# Fitting a helical minibinder to a UPF0235 protein

How can a small helical protein grip a surface where greasy side chains lie among amides, hydroxyls and exposed backbone? It has to cover the nonpolar patches without leaving buried polar groups short of partners. That is the problem posed by UPF0235 protein GCM10017044_05380, from Alphaproteobacteria.

Target sequence: MGSTVINPLLEASADGVRLHIKLTPKAAQDKLDRLEQADDGSVRMRVTVTAVPEKGKANAALIKLLSKKLALPKSRIQIIAGEQSRLKTLMISGDSTLLLTDLNGKLQHIGIL

The starting design is an arginine-rich, 77-residue minibinder: SRRRIVAVARNAVLTYGALASRRTRRELRRAFRRFVRGRATPEEFLRTLRRLRRTLDPRIVDGARRSFRRNLRALQQ

Its helix 1 runs past the target's T97, N104, Q108 and L113 and reaches L35 and Q37, while helix 4 touches the target's T4 and I6. Each mutant is compared with the working design, the best one up to that point. All structures and outcomes here come from computation, and none has been checked by experiment.

## Along helix 1

What does A18->G/L19->K do to the starting design?

This mutant is a far poorer predicted binder. Binder A18 rests on target L113, and binder L19 against target L35 and Q37. G18 has no steady contact, K19 only grazes target T97 and L100, and the binder shifts, losing the hydrogen bond from its N11 to target N104. Removing two nonpolar contacts probably unseats the helix, though either change could dominate.

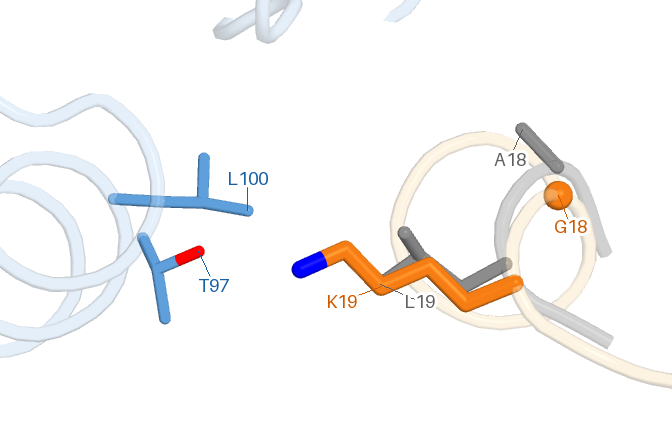
L19->K and A18->G near target T97 and L100, with the old binder laid onto the new pose, old side chains gray, new ones orange and target residues blue. In every panel, a dashed line is a polar contact in that particular model; the text goes by what most predictions agree on, which may be fewer bonds.

How does R10->N/T15->L compare?

The modelled interface deteriorates. Binder R10 donates a hydrogen bond to target Q108, whereas the shorter N10 makes no lasting contact. L15 keeps the threonine's contact with target P8 and adds L9, L35 and V43, but the pose moves and binder L14 leaves target L113. The extra packing apparently fails to offset the losses.

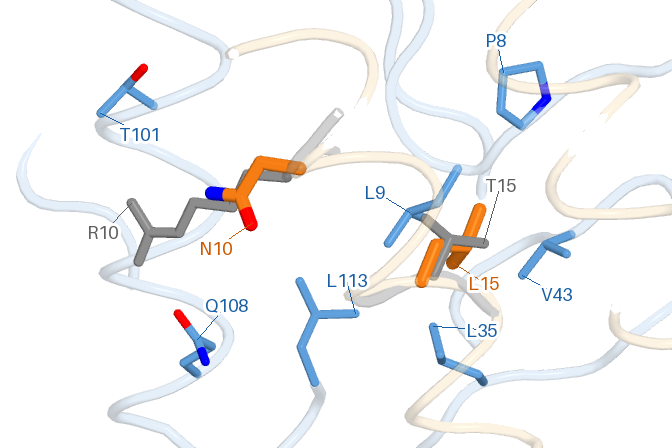
T15->L and R10->N, with target P8, L9, L35, V43, Q108 and L113.

What follows from A7->K/D57->S?

The predicted effect is strongly negative, and no reliable pose emerges. Binder A7 lies just within reach of target T97, L100 and T101, while D57, in a loop, brushes target I6 and Q37. A long, charged lysine may not fit where alanine sits, but without a trustworthy structure the cause stays uncertain.

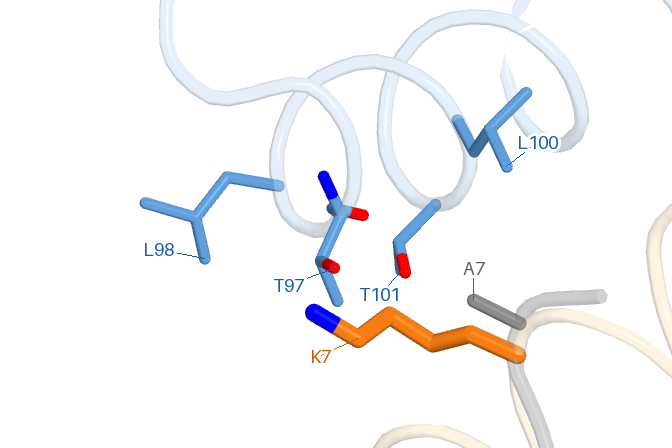
A7->K near target T97, L98, L100 and T101, with the mutant laid onto the earlier design's pose.

And R3->H/R4->L, at the start of the helix?

This pair is expected to give a weaker binder. Binder R3 leans on target T97, which H3 hardly reaches. R4 hydrogen-bonds to target S96 and T97, while L4 can only pack against T97. Contacts also rearrange farther along, with binder A18 losing target L113, so the missing hydrogen bonds need not be the whole explanation.

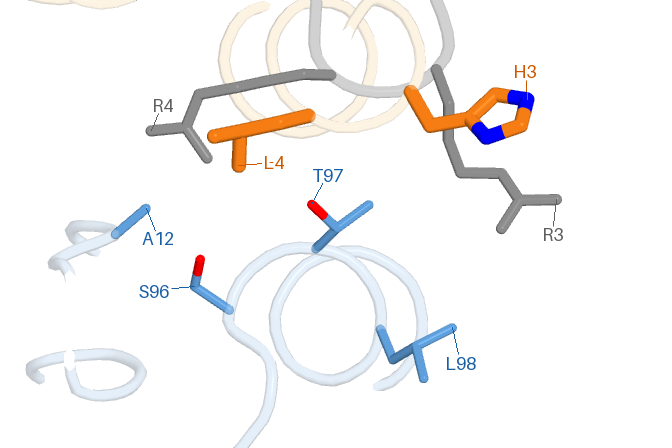
R4->L and R3->H, with target A12, S96, T97 and L98.

## Helices 2 and 3, and the approach to target N104

What is the effect of G38->R/R65->M?

The mutant is a better predicted binder and becomes the working design. Neither position, in binder helices 2 and 4 respectively, has a steady target contact before or after. The contacts do not explain the gain, although replacing a glycine might stabilize helix 2.

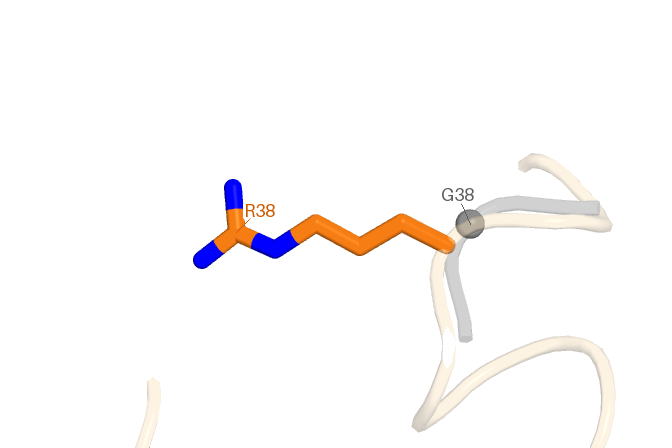
G38->R, with no target residue close enough to be drawn.

What happens with T48->E in helix 3?

The modelled interface improves, and the change is kept. Neither T48 nor E48 holds on to the target, yet the pose shifts. The backbone of binder A7 gains a hydrogen bond to target N104, N11 trades its bond to the target L10 backbone for packing on that residue, and Y16 meets target V43. Binder R4 loses its bonds to target S96 and T97. The benefit seems indirect, perhaps arising from an acidic residue easing repulsion among the binder's arginines.

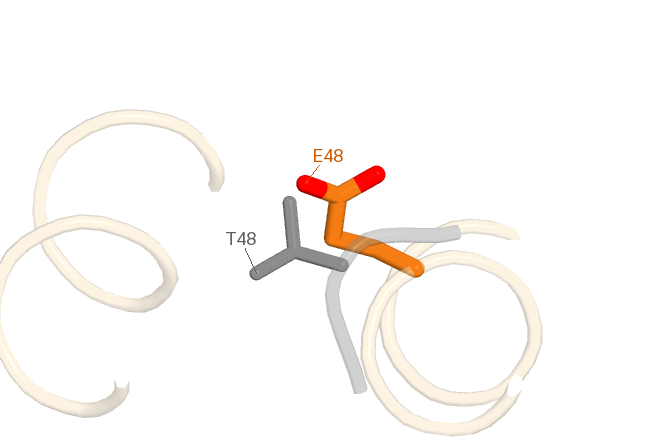
T48->E, with no target residue near enough to be shown.

How does R10->E/F35->L fare?

The predicted effect is positive, and both changes enter the working design. By now binder R10 simply lies against target N104. E10 keeps that contact and adds a hydrogen bond, as suits a carboxylate facing an amide. Binder position 35, in helix 2, makes no steady contact in either form. The new bond is a plausible cause, but the two changes are never tested apart.

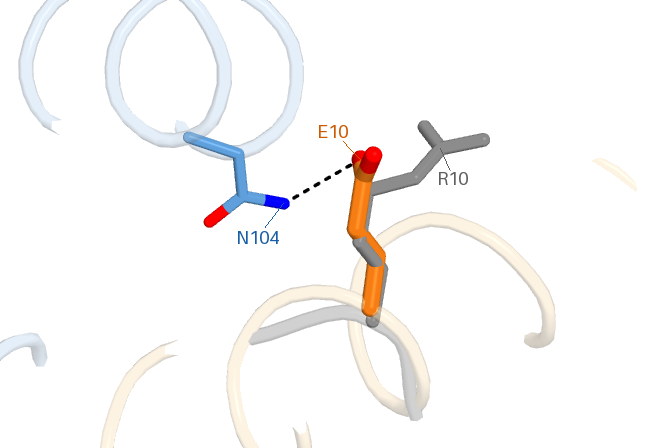
R10->E beside target N104.

## The tip of helix 4 and its helix 1 partners

What comes of L19->K/L75->Y?

A much weaker binder is expected. Binder L19 now spans target L35, E36, Q37 and V43, of which K19 retains only L35. Y75 preserves the leucine's packing on target A12 and S96 and adds hydrogen bonds to S96 and T97. Those bonds do not rescue the mutant, and a charge on the nonpolar patch at position 19 is the likelier culprit.

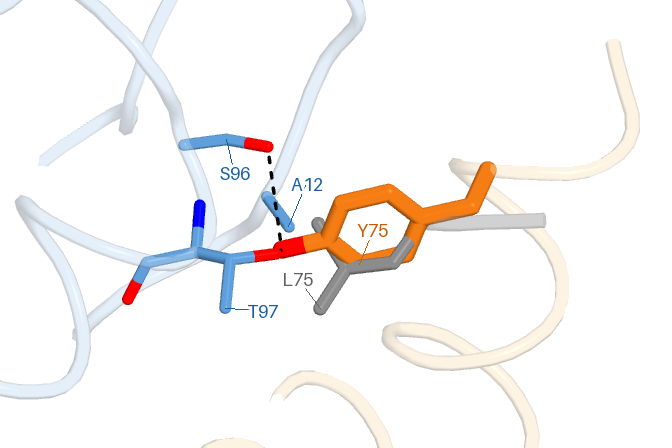
L75->Y, with target A12, S96 and T97.

Where does L14->H/L75->F lead?

It leads to a poorer predicted binder. Binder L14 covers target N104, Q108 and L113, and the more polar H14 lets go of N104. F75 adds target T97 to the existing A12 and S96 contacts, but binder R4 loses T97 and binder N71 stops packing on A12. Histidine may fit less snugly than leucine, or the phenyl ring may displace nearby side chains.

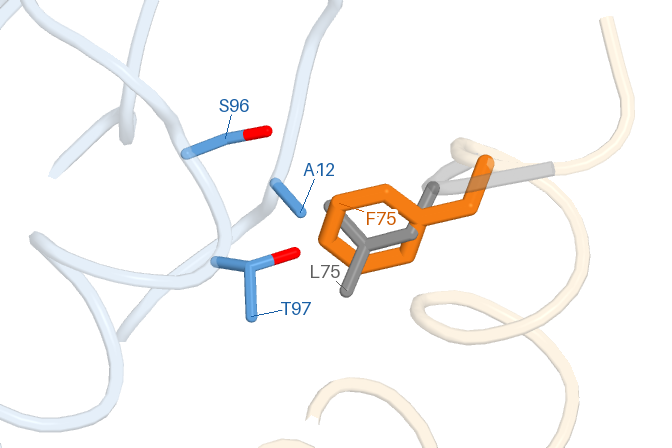
L75->F, with target A12, S96 and T97.

What about E10->P/L75->T?

The modelled interface deteriorates sharply. P10 gives up the glutamate's hydrogen bond and scarcely reaches target N104, while the smaller T75 only skims target A12 and S96. Binder A7 and N11 also come away from target L100. Proline lacks the backbone NH that a helix uses, so distortion of helix 1 may compound the lost contacts.

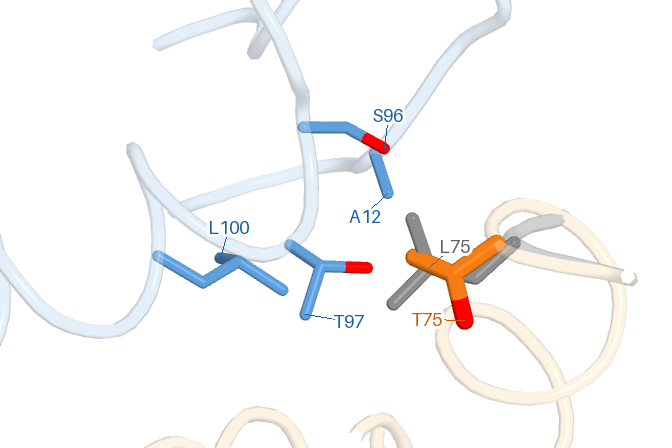
L75->T, with target A12, S96, T97 and L100.

How does the design respond to N11->V/A74->F?

The predicted effect is large and negative. Like the asparagine, binder V11 packs against target L10 and L100, but it cannot hydrogen-bond to N104, and the bond from the binder A7 backbone to N104 disappears too. F74 touches only target A12, as alanine does, while binder N71 and L75 lose packing. An underpaired target amide and crowding in helix 4 are both reasonable explanations.

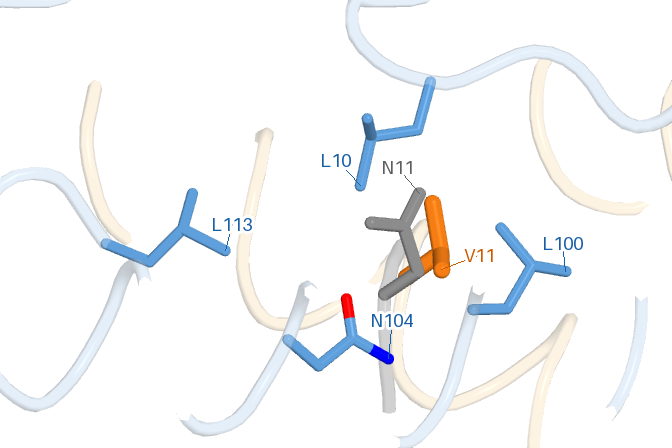
N11->V, with target L10, L100, N104 and L113.

## Around the rim of the interface

What does R3->Y/Y16->F bring?

Predicted binding is about the same, so the working design stays. Binder Y3 settles on target T97 and L98, which R3 only grazes, and F16 packs on target V43 as tyrosine does. Binder R59 gains a bond to target Q37, while A7 loses target L100. The hydroxyl at position 16 looks dispensable, unless opposing effects cancel.

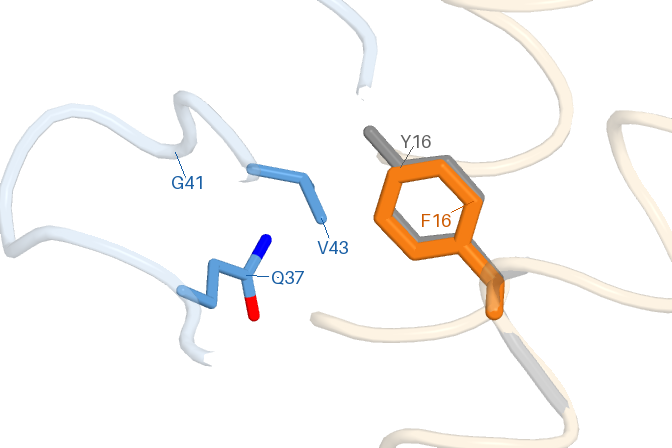
Y16->F, with target Q37, G41 and V43.

And R29->K in helix 2?

The modelled interface is essentially unchanged, and the change is not kept. Binder R29 has only glancing contact with target Q108 and L113, and K29 with Q108 alone. Keeping the charge at such a peripheral position would be expected to matter little.

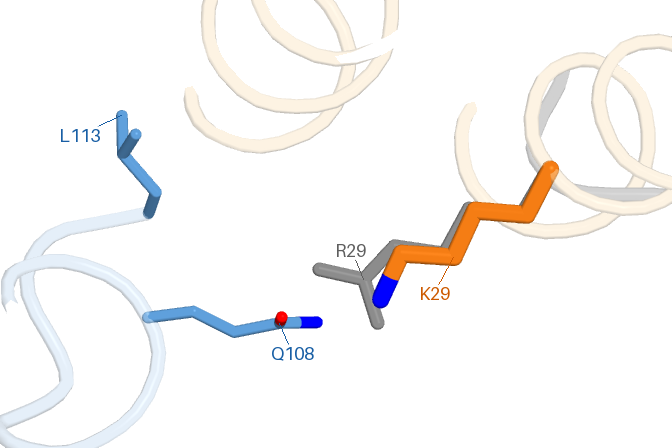
R29->K near target Q108 and L113.

What results from E10->S/L19->R?

This mutant is expected to be a far weaker binder. The short S10 loses the hydrogen bond to target N104. Binder R19 packs on target L35 and bonds to its backbone, but abandons E36, Q37 and V43 and brings its positive charge close to target R34. Repulsion may add to the cost of lost packing, though the serine could share the blame.

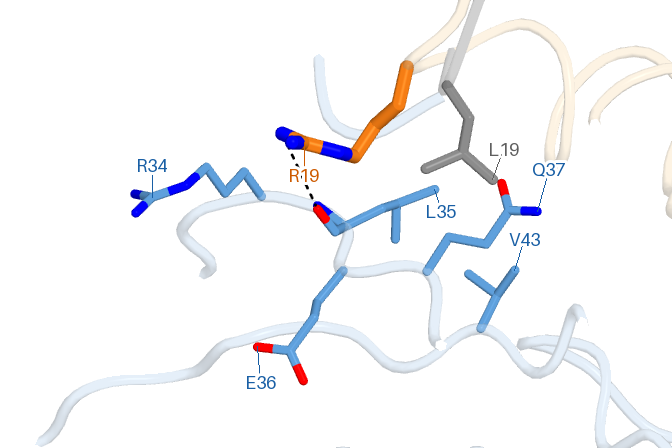
L19->R, with target R34, L35, E36, Q37 and V43.

What does R70->P do in helix 4?

The predicted effect is negative. Binder R70 hydrogen-bonds to target N7 and the I6 backbone, packs on P8 and E11, and forms a salt bridge with E11. P70 keeps none of this, and binder N71 loses its packing on target A12. The decline belongs to this one change, but may reflect a disturbed helix as well as the missing arginine.

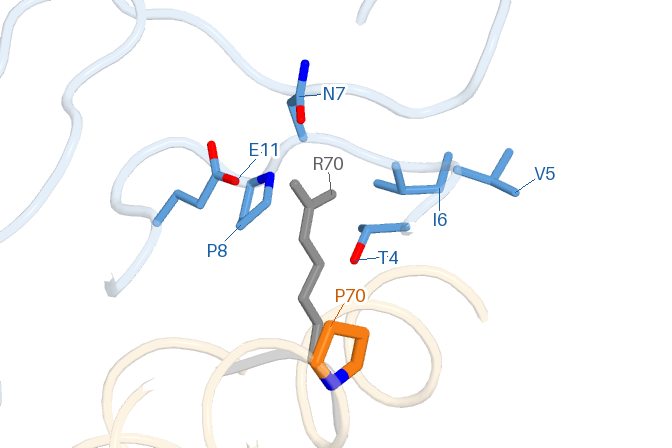
R70->P, with target I6, N7, P8 and E11.

How does Y16->R/A18->H turn out?

It is a much poorer predicted binder. Binder R16 exchanges packing on target V43 for hydrogen bonds to Q37 and the G41 backbone. H18 extends beyond target L113 to L35 and I112, bonding to the I112 backbone, while binder L19 loses target E36. Burying polar groups beside nonpolar side chains may cost more than the new bonds repay.

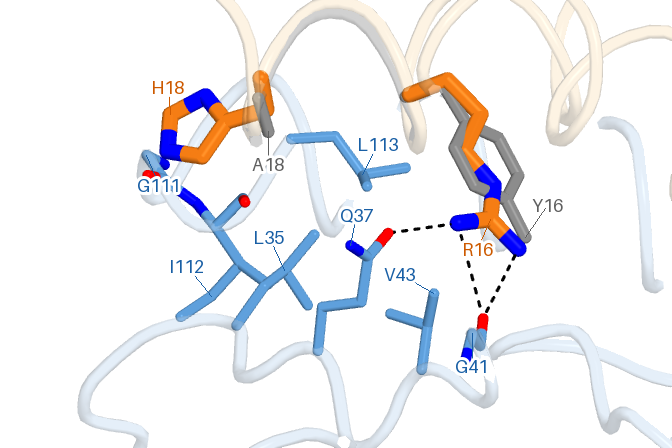
A18->H and Y16->R, with target L35, Q37, G41, V43, I112 and L113.

## The whole interface

The best design carries R10->E/F35->L/G38->R/T48->E/R65->M. It is a far better predicted binder than the start, and its interface is modelled with confidence.

Final sequence: SRRRIVAVAENAVLTYGALASRRTRRELRRAFRRLVRRRATPEEFLRELRRLRRTLDPRIVDGAMRSFRRNLRALQQ

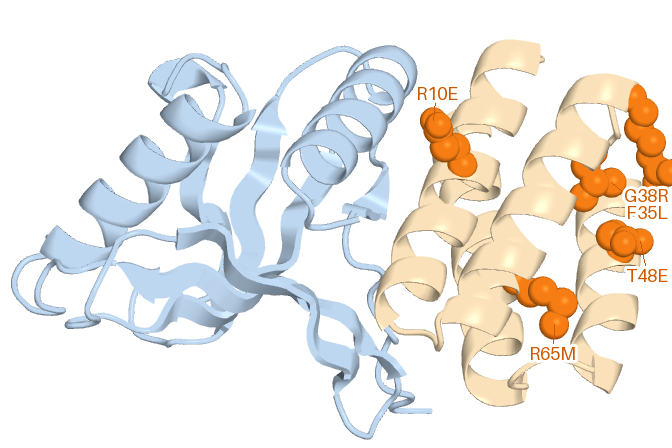
The final complex, with the target pale blue, the binder pale orange and side chains that differ from the start as orange spheres.

What does this target want from a binder? The predictions favor polar partners for target N104, supplied by binder E10, N11 and the backbone of a small A7. Around them they favor nonpolar packing: binder L14 and A18 against target L113, an aromatic ring at position 16 on target V43, and L19 across target L35, E36, Q37 and V43. In helix 4, they favor R70 paired with target E11, N71 bonded to the backbone of target L10 and A12, and A74 and L75 against target A12.

The models argue against positive charge at binder position 19, proline in the contact helices, bulk at positions 7, 18 and 74, and trading nonpolar packing for extra hydrogen bonds. Most of these preferences come from paired changes and remain inferences. Positions away from the target also deserve attention, since changes there can improve predicted binding without touching it.